Mutating an antibody Fv against a bacterial carboxymuconolactone decarboxylase-like domain-containing protein

Target sequence: MKQTDEEKLKRSRAFLQKLKEARGGKIMDSHRTMGNDPSLVKMFLEQYVNCNKKDVQIPRKYRELIVMAIGMATGTETTMKVHSRLALENGATLDEIFEVIRIIFFTCGVTKLLPILETLDMFEPIDEN

Starting Fv: VH: QVQLLESGAVLARPGTSVKISCKASGFTYTGLTIHWVKQRPGQGLEWIGGNKPKYGKIMYDPKFQGRVTITADTSTSTVFMELSSLRSEDTAVYYCARALMLEIDYWGQGTLVTVSS VL: DIQMTQSPSSLSASVGDRVTITCKASQDIKNDLSWYQQKPEKAPKSLIYYADNLEDGVPSRFSGSGSGTDYTLTISSLQPEDFATYYCLQSKGKVYTFGGGTKVEIK

Predicted starting complex, target first:
């Protein structure tokens, strides 16, 4: 199904262009799908700017660790993999990643801990011997 | 600036061995692995082997069975691939590639190995 | 081992065309799929990781999609610099597997 109202399409294209500019020229197919509803893409654009551009205080490394933790808590494998990678690219260390994992264990329990360790495959196991 | 610098082109005879080096520089973060990829002239990419930390050892494609050894010297940030018992079908460009969380993101320039009698 | 079937093996297209390339895995690879561009006599260049995440510096006309066994690379409006060979790579298995490649040629 696709939006067919030309006035709605015109609004959506304008918002998608602004979103593309705010994202450094990158736009995803999920953003294009939002374009079937100009109200949704407008709200997404405003929230994106408010979250990622407006009055940003937290350095990139820690923002990525926060989103990684959200992925861990929700059990979203793609989110935890992508944002673990982005955290590492922005200088996160093994100790910092495991500090987040300990916070998830304390707050969310072993049911969230074990799937994290199975999903993130950059950790080498330690031999008990 | 991230760089993977491979050793120079090699001309070798069948039945001998070749050892290719890959020197990594310009990256300081963890979660990195090095992989080796073969490309015969006019052909596609073939994965040879690389580290997957979960298994605690280097994994190899079975088609290179016993002929390939990947080693590292962490003091010089250099990874090596040695291919033994060379055959004419081993004539190819050999790439080293860096992976972050096991997804390749940077490539060396490639090393041409020519095997001829 | 996980087999990767990439299609088409080649295609001809004009500047401005929408191009779609597919990779099919022999089993669920849980979005552990990446895309690479290679121009003649050059090393491959990374485009997309974890199925749909663009590497830095990659133009937004490139997009990835799919899940499970079926994955797609799309170029929304082909540019002159996009004529190259494209490869997918699965990183789920112990042994990594490239797709056979797709050569995109000018028509």
């Amino acid at each position: 199904m696709k939006q067919t109202d030309e006035e709605k399409l015109k609004r959506s294209r304008a918002f998608l262009q602004k979103l593309k500019e705010a994202r450094g020229g990158k736009i995803m197919d999920s953003h294009r799908t939002m374009g079937n509803d100009p109200s949704l893409v407008k709200m997404f654009l405003e929230q994106y700017v408010n979250c990622n551009k407006k009055d940003v205080q937290i350095p990139r490394k820690y923002r990525e660790l926060i989103v990684m933790a959200i992925g861990m808590a929700t059990g979203t494998e793609t989110t935890m993999k992508v944002h673990s990678r982005l955290a590492l690219e922005n200088g996160a260390t093994l100790d910092e990643i495991f500090e987040v994992i300990r916070i998830i264990f304390f707050t969310c329990g072993v049911t969230k801990l074990l799937p994290i360790l199975e999903t993130l495959d950059m950790f080498e196991p330690i031999d008990e011997n | 600036q991230v760089q993977l610098l491979e050793s120079g082109a090699v001309l070798a005879r069948p039945g001998t061995s070749v050892k290719i080096s890959c020197k990594a520089s310009g990256f300081t973060y963890t979660g990195l692995t090095i992989h080796w990829v073969k490309q015969r002239p006019g052909q596609g990419l073939e994965w040879i082997g690389g580290n997957k930390p979960k298994y605690g050892k280097i994994m190899y494609d079975p088609k290179f069975q016993g002929r390939v050894t990947i080693t590292a010297d962490t003091s010089t940030s250099t990874v090596f691939m040695e291919l033994s018992s060379l055959r004419s079908e081993d004539t190819a460009v050999y790439y080293c590639a860096r992976a972050l969380m096991l997804e390749i993101d940077y490539w060396g320039q490639g090393t041409l190995v020519t095997v001829s009698s | 081992d996980i087999q990767m079937t990439q299609s088409p093996s080649s295609l001809s297209a004009s500047v401005g065309d929408r191009v779609t390339i597919t990779c099919k895995a022999s089993q669920d690879i849980k979005n552990d799929l990446s895309w690479y561009q290679q121009k003649p006599e050059k090393a491959p260049k990374s485009l997309i990781y974890y199925a749909d995440n663009l590497e830095d510096g990659v133009p937004s006309r490139f997009s990835g999609s799919g899940s499970g066994t079926d994955y797609t690379l799309t170029i929304s409006s082909l540019q002159p610099e996009d004529f190259a060979t494209y490869y997918c790579l699965q990183s789920k298995g112990k042994v990594y597997t490239f797709g056979g490649g797709t050569k995109v040629e000018i028509k």

Heavy and light chain residues carry the prefixes H: and L:, and target residues have none. Numbering is sequential along each chain rather than by an antibody scheme. All structures and binding effects here came from a structure prediction model, so they are plausible guesses, not measurements.

The site centred on a target helix bearing K81, V82, S84, R85, L88 and E89, which met CDR-H3 and the light chain. A loop around D121 and M122 faced the heavy chain, and another around K26 faced the light chain. Each round was built on the best design so far, the incumbent, and compared with it.

Round 1 tried H:P53→I, which was predicted to bind far worse. This CDR-H2 proline had rested against M122 and E124. The isoleucine could not be placed reliably, so there were no new contacts to interpret. Proline may have held the loop in a shape that suited this patch.

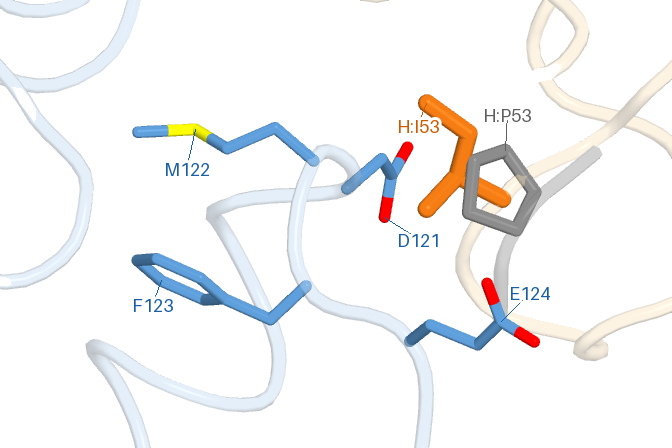
H:P53→I beside D121, M122, F123 and E124, with the old side chain gray, the new one orange and target residues blue. These views use one predicted model apiece and draw its polar contacts as dashes; the text follows the consensus of the predictions, so the two can differ.

In round 2, H:M101→L was predicted to be damaging. The CDR-H3 methionine had reached S84, R85 and L88 on the helix and M122 on the loop. Leucine kept all but S84, while H:K54 gained polar contacts with E118 and D121. A shorter, branched side chain probably fitted the space between helix and loop less well.

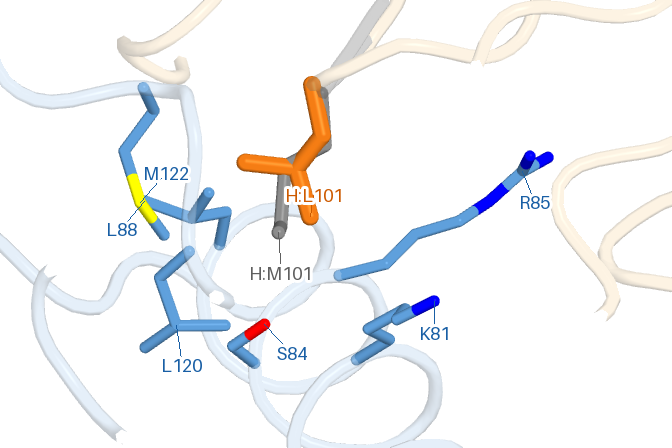
H:M101→L among S84, R85, L88 and M122.

Round 3 combined L:K30→R and L:K92→R, and the pair was predicted to bind better. In CDR-L1, L:K30 had offered only a hydrogen bond from its backbone to K81. Arginine kept that and added salt bridges to E77 and E118. In CDR-L3, L:K92 had lacked a steady partner, whereas arginine paired with E118. Charge was unchanged, so arginine's longer reach and broad guanidinium group plausibly suited these carboxylates, although neither mutation could be credited alone. Both were carried forward.

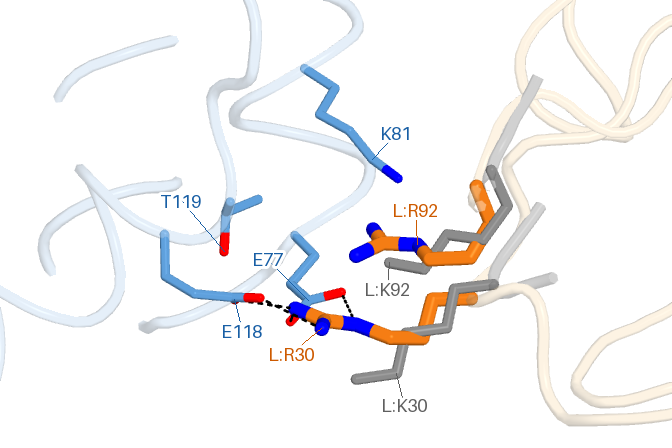
L:K30→R and L:K92→R with E77, K81, E118 and T119.

H:T30→P, in round 4, was predicted to be tolerated, with no real gain. The CDR-H1 threonine had only grazed L88 and A92. Proline sat more firmly against L88, but the salt bridge from H:D105 to R85 disappeared. The two effects may have cancelled, and the incumbent stayed.

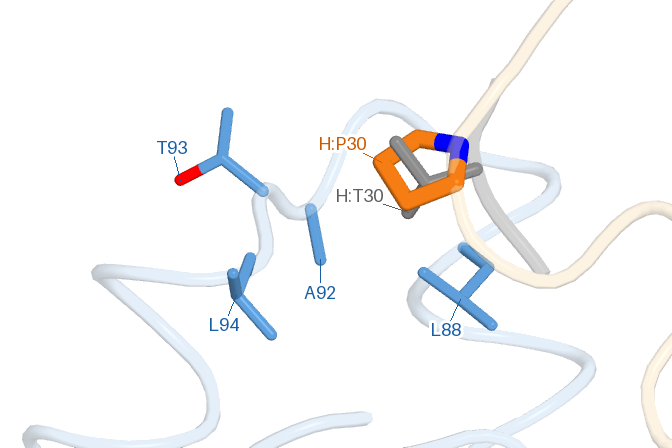
H:T30→P near L88, A92, T93 and L94.

Round 5 tested H:M101→Y, and the prediction was for worse binding. Tyrosine still touched L88 and M122 but gave up S84 and R85, and new bonds from H:K54 to D121 did not make up the difference. A rigid ring presumably could not follow the helix surface as flexible methionine had. Methionine was retained.

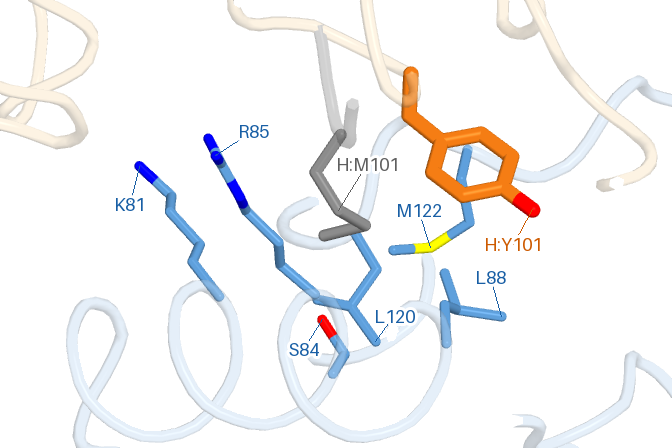
H:M101→Y among S84, R85, L88 and M122.

With H:Y29→N in round 6, predicted binding was about the same. The CDR-H1 tyrosine had lain against L88 and E89, while asparagine instead hydrogen bonded to the backbone of L88. H:K54 also settled against D121. This end of the helix seemed to accept a small polar group in place of a ring, but the mutation was not adopted.

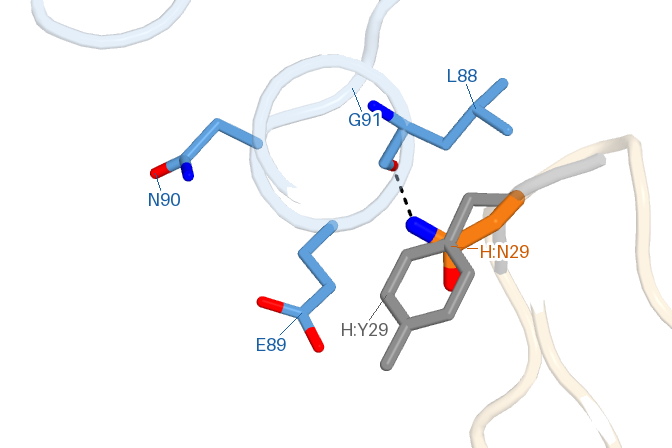
H:Y29→N beside L88, E89, N90 and G91.

Round 7 paired L:R30→K with L:Y50→H and was predicted to be damaging. Lysine lost the bridges to E77 and E118 and the backbone bond to K81, leaving it no stable contact. In CDR-L2, tyrosine had covered K81 and V82, whereas histidine met T78 and V82. Light chain framework hydrogen bonds to the target's D29 and R32 also went. The result fitted a preference for arginine at L:30, though the histidine could have contributed. Neither was kept.

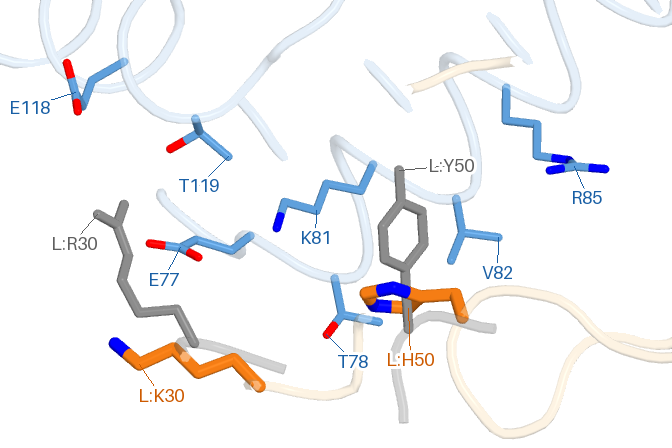
L:R30→K and L:Y50→H with E77, T78, K81, V82 and E118.

In round 8, H:L102→Y was predicted to bind worse and was dropped. Both side chains at this CDR-H3 position leaned on D121, so the local contact did not explain the result. Elsewhere, L:S60 gained a hydrogen bond to the G25 backbone, but L:R30 and L:R92 both lost E118, and L:R30 lost its bond to K81. The larger ring may have shifted the light chain away from the acidic patch.

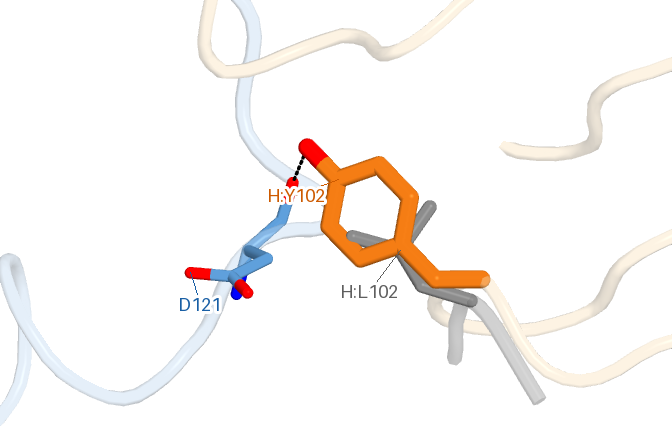
H:L102→Y next to D121.

Round 9 introduced H:L100→Y and L:Y49→R, a combination predicted to be severely damaging. The CDR-H3 tyrosine kept leucine's contacts with R85 and E89 and bonded to R85 through its backbone. The framework arginine still lay against R85, but put a positive charge where a neutral ring had been. H:R98 also came near R85, L:E55 lost its bridge to it, and L:R30 and L:R92 let go of E118, although H:K54 paired with E118 and D121. Repulsion around R85 was a likely cause, but the mutations were not separated. The incumbent stood.

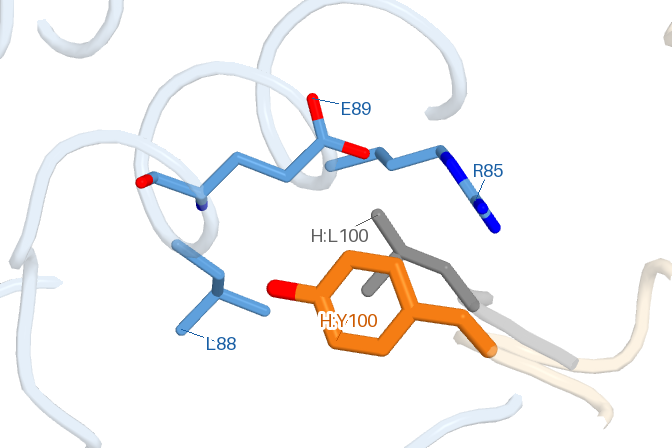
H:L100→Y with R85, L88 and E89.

Round 10 made H:K54→L, which was predicted to bind worse. The CDR-H2 lysine had only brushed E118, D121, F123 and P125, and leucine stayed in loose contact with the last three. The bridge from L:R92 to E118 was lost. Even without a steady salt bridge, a positive charge probably suited this acidic stretch better than a hydrocarbon, and the lysine stayed.

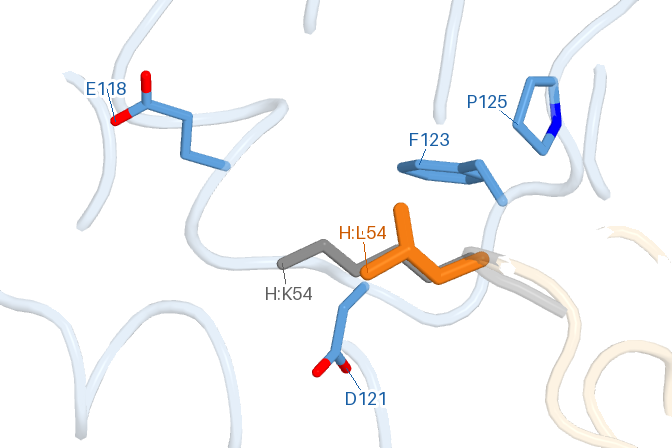
H:K54→L near E118, D121, F123 and P125.

H:D105→Q came in round 11 and was predicted to be roughly neutral. The CDR-H3 aspartate had bridged to R85 while sitting near the like charge of E89. Glutamine rested against R85 and hydrogen bonded to E89, and several other contacts shifted, with H:L100 leaving R85 and H:K54 engaging D121. Giving up an attraction and a repulsion together may have come out even. The incumbent was unchanged.

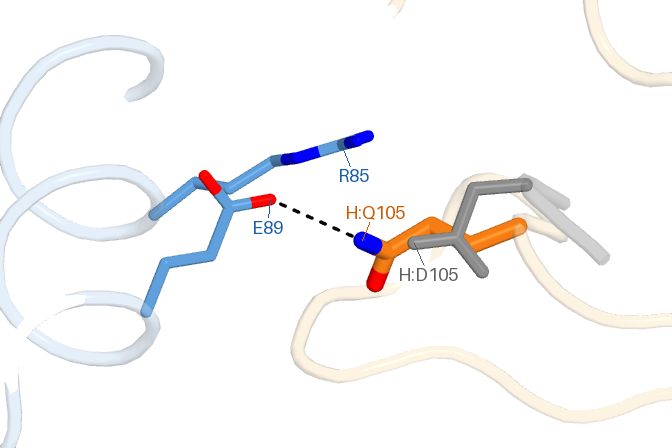
H:D105→Q with R85 and E89.

Round 12 tried H:E103→Q, which was predicted to be advantageous. This CDR-H3 residue made only marginal contact with R85 before and after, so the contacts did not explain the gain. One possibility was that removing a negative charge helped a loop that also carried H:D105. The glutamine became part of the incumbent.

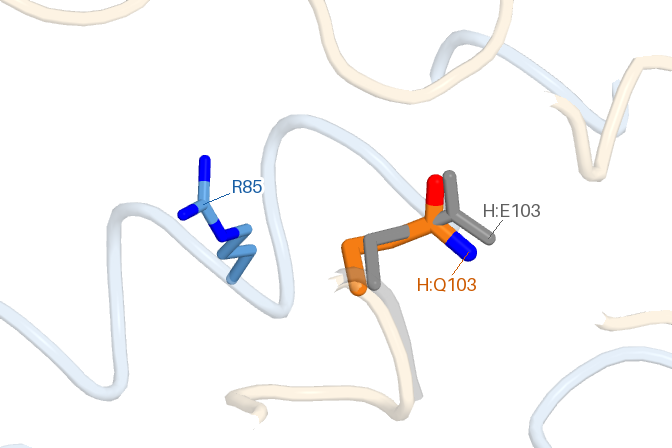
H:E103→Q near R85.

In round 13, L:Y49→D was predicted to bind far worse. Aspartate formed a salt bridge with R85 in place of the tyrosine's packing. H:K54 and H:M101 gained contacts with D121 and L120 respectively, but L:R30 lost K81 and E118, and H:Y29 lost E89. Together with round 9, this suggested that R85 was better served here by an aromatic face than by either charge, perhaps because it already had acidic partners. Tyrosine was retained.

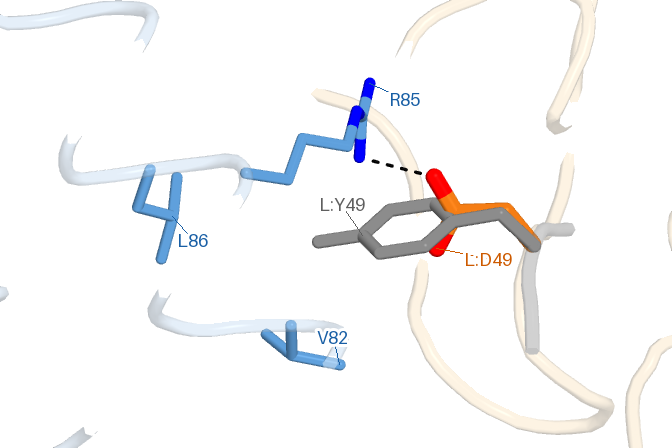
L:Y49→D beside V82, R85 and L86.

Round 14 tested H:Y29→H, which was predicted to be tolerated without improving on the incumbent. Tyrosine had been touching E89 in this background. Histidine lay against both L88 and E89 and hydrogen bonded to their backbones. As with asparagine, different contacts here made little apparent difference, and the mutation was set aside.

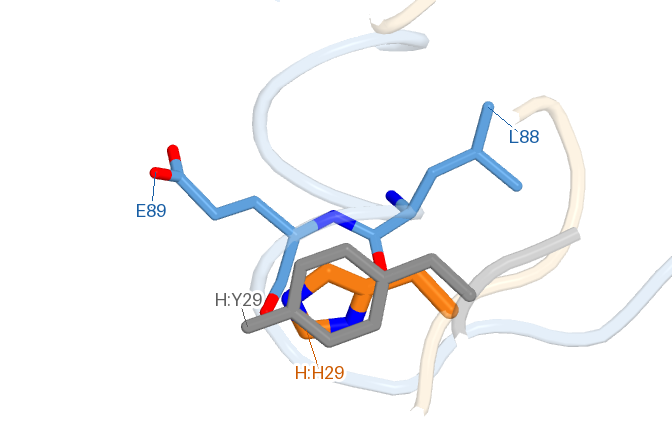
H:Y29→H with L88 and E89.

Round 15 put H:M101→T together with L:L54→R, and predicted binding was worse. Threonine held R85 and M122 but no longer reached S84 or L88. In CDR-L2, arginine pressed against K26, which leucine had only skimmed, while L:D56 lost its bridge to K26 and L:S60 lost hydrogen bonds to the target's K20 and R32. The loss of S84 echoed the other H:M101 replacements, but either mutation could have been responsible. Both were discarded.

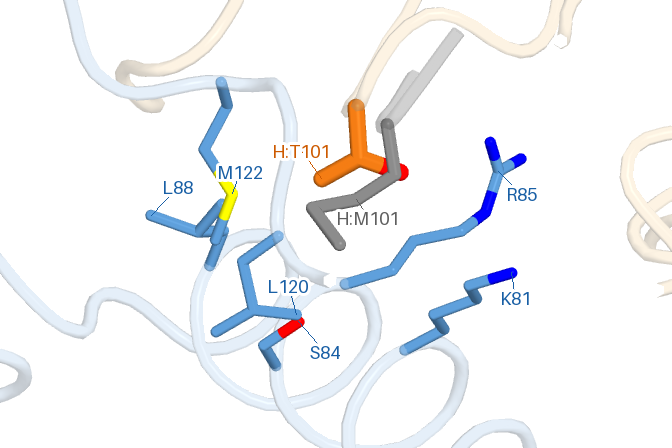
H:M101→T among S84, R85, L88 and M122.

In round 16, H:Y29→N plus L:R30→Y was predicted to be damaging. Asparagine again traded the ring contact for a bond to the L88 backbone. Tyrosine at L:30 kept the backbone bond to K81 but lost the bridges to E77 and E118 and a hydrogen bond to T119, and L:R92 switched from E118 to E77. Since the asparagine had been tolerated alone in an earlier incumbent, losing the arginine was the likelier cause. The pair was not kept.

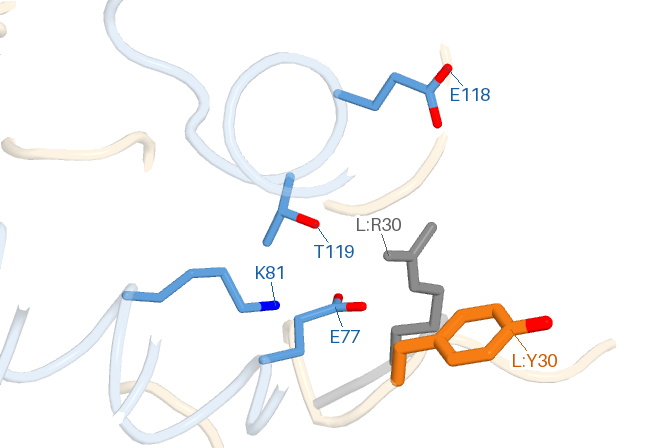
L:R30→Y with E77, K81, E118 and T119.

Round 17 made L:L54→W, which was predicted to bind better. Where leucine had scarcely reached K26, tryptophan lay against both K26 and M28. The backbones of L:V58 and H:L100 gained hydrogen bonds to K26 and R85 respectively. The same L:D56 and L:S60 contacts went as in round 15, and L:E55 came near the like charge of E89. The broad indole plausibly outweighed those costs by covering the methionine and the hydrocarbon stem of the lysine. It was carried forward.

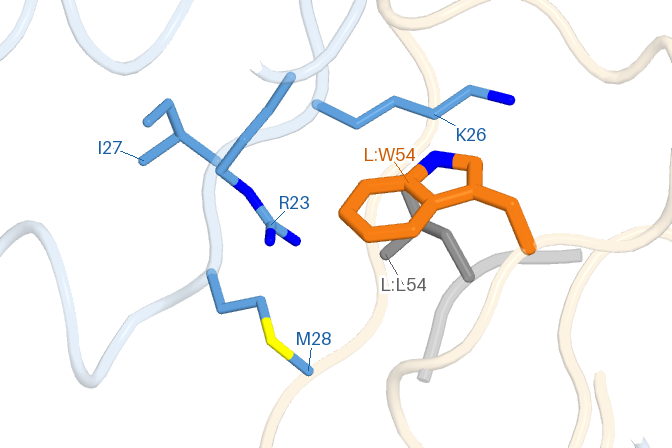
L:L54→W beside R23, K26, I27 and M28.

That design was the best overall, carrying H:E103→Q, L:K30→R, L:L54→W and L:K92→R. It was predicted to bind far better than the start, with a confidently modelled interface.

Final Fv: VH: QVQLLESGAVLARPGTSVKISCKASGFTYTGLTIHWVKQRPGQGLEWIGGNKPKYGKIMYDPKFQGRVTITADTSTSTVFMELSSLRSEDTAVYYCARALMLQIDYWGQGTLVTVSS VL: DIQMTQSPSSLSASVGDRVTITCKASQDIRNDLSWYQQKPEKAPKSLIYYADNWEDGVPSRFSGSGSGTDYTLTISSLQPEDFATYYCLQSRGKVYTFGGGTKVEIK

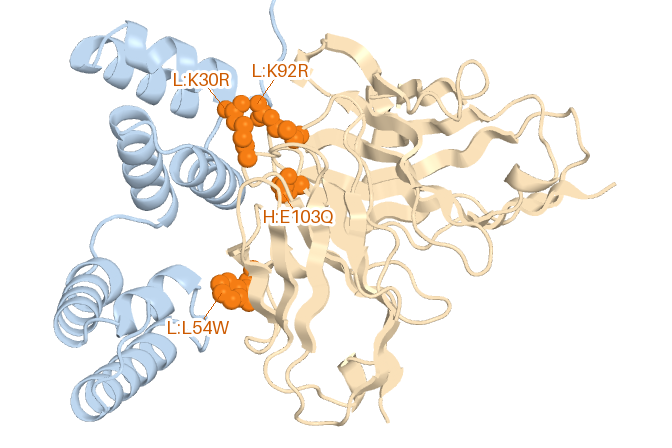
The whole final complex, with the target pale blue, the binder pale orange and side chains that differ from the start as orange spheres.

For this target, the predictions favored a binder that surrounded R85 with both nonpolar surface and acidic partners: H:L100, H:M101 and the ring of L:Y49, alongside L:E55 and H:D105, although glutamine could stand in for the last. Flexible methionine at H:101, spanning the helix and M122, fared better than leucine or tyrosine. Around that core, they favored arginines at L:30 and L:92 facing the E77 and E118 patch, tryptophan at L:54 over K26 and M28, proline at H:53 against M122 and E124, lysine at H:54 near D121, and neutral glutamine at H:103. H:29 and H:30 accepted the changes tried without benefit.

The predictions argued most strongly against swapping the H:53 proline for isoleucine or the L:49 ring for a charge, and also against tyrosine at H:102. Every variant that cost L:R30 or L:R92 its bridge to E118 was predicted to bind worse, even when it gained new contacts elsewhere.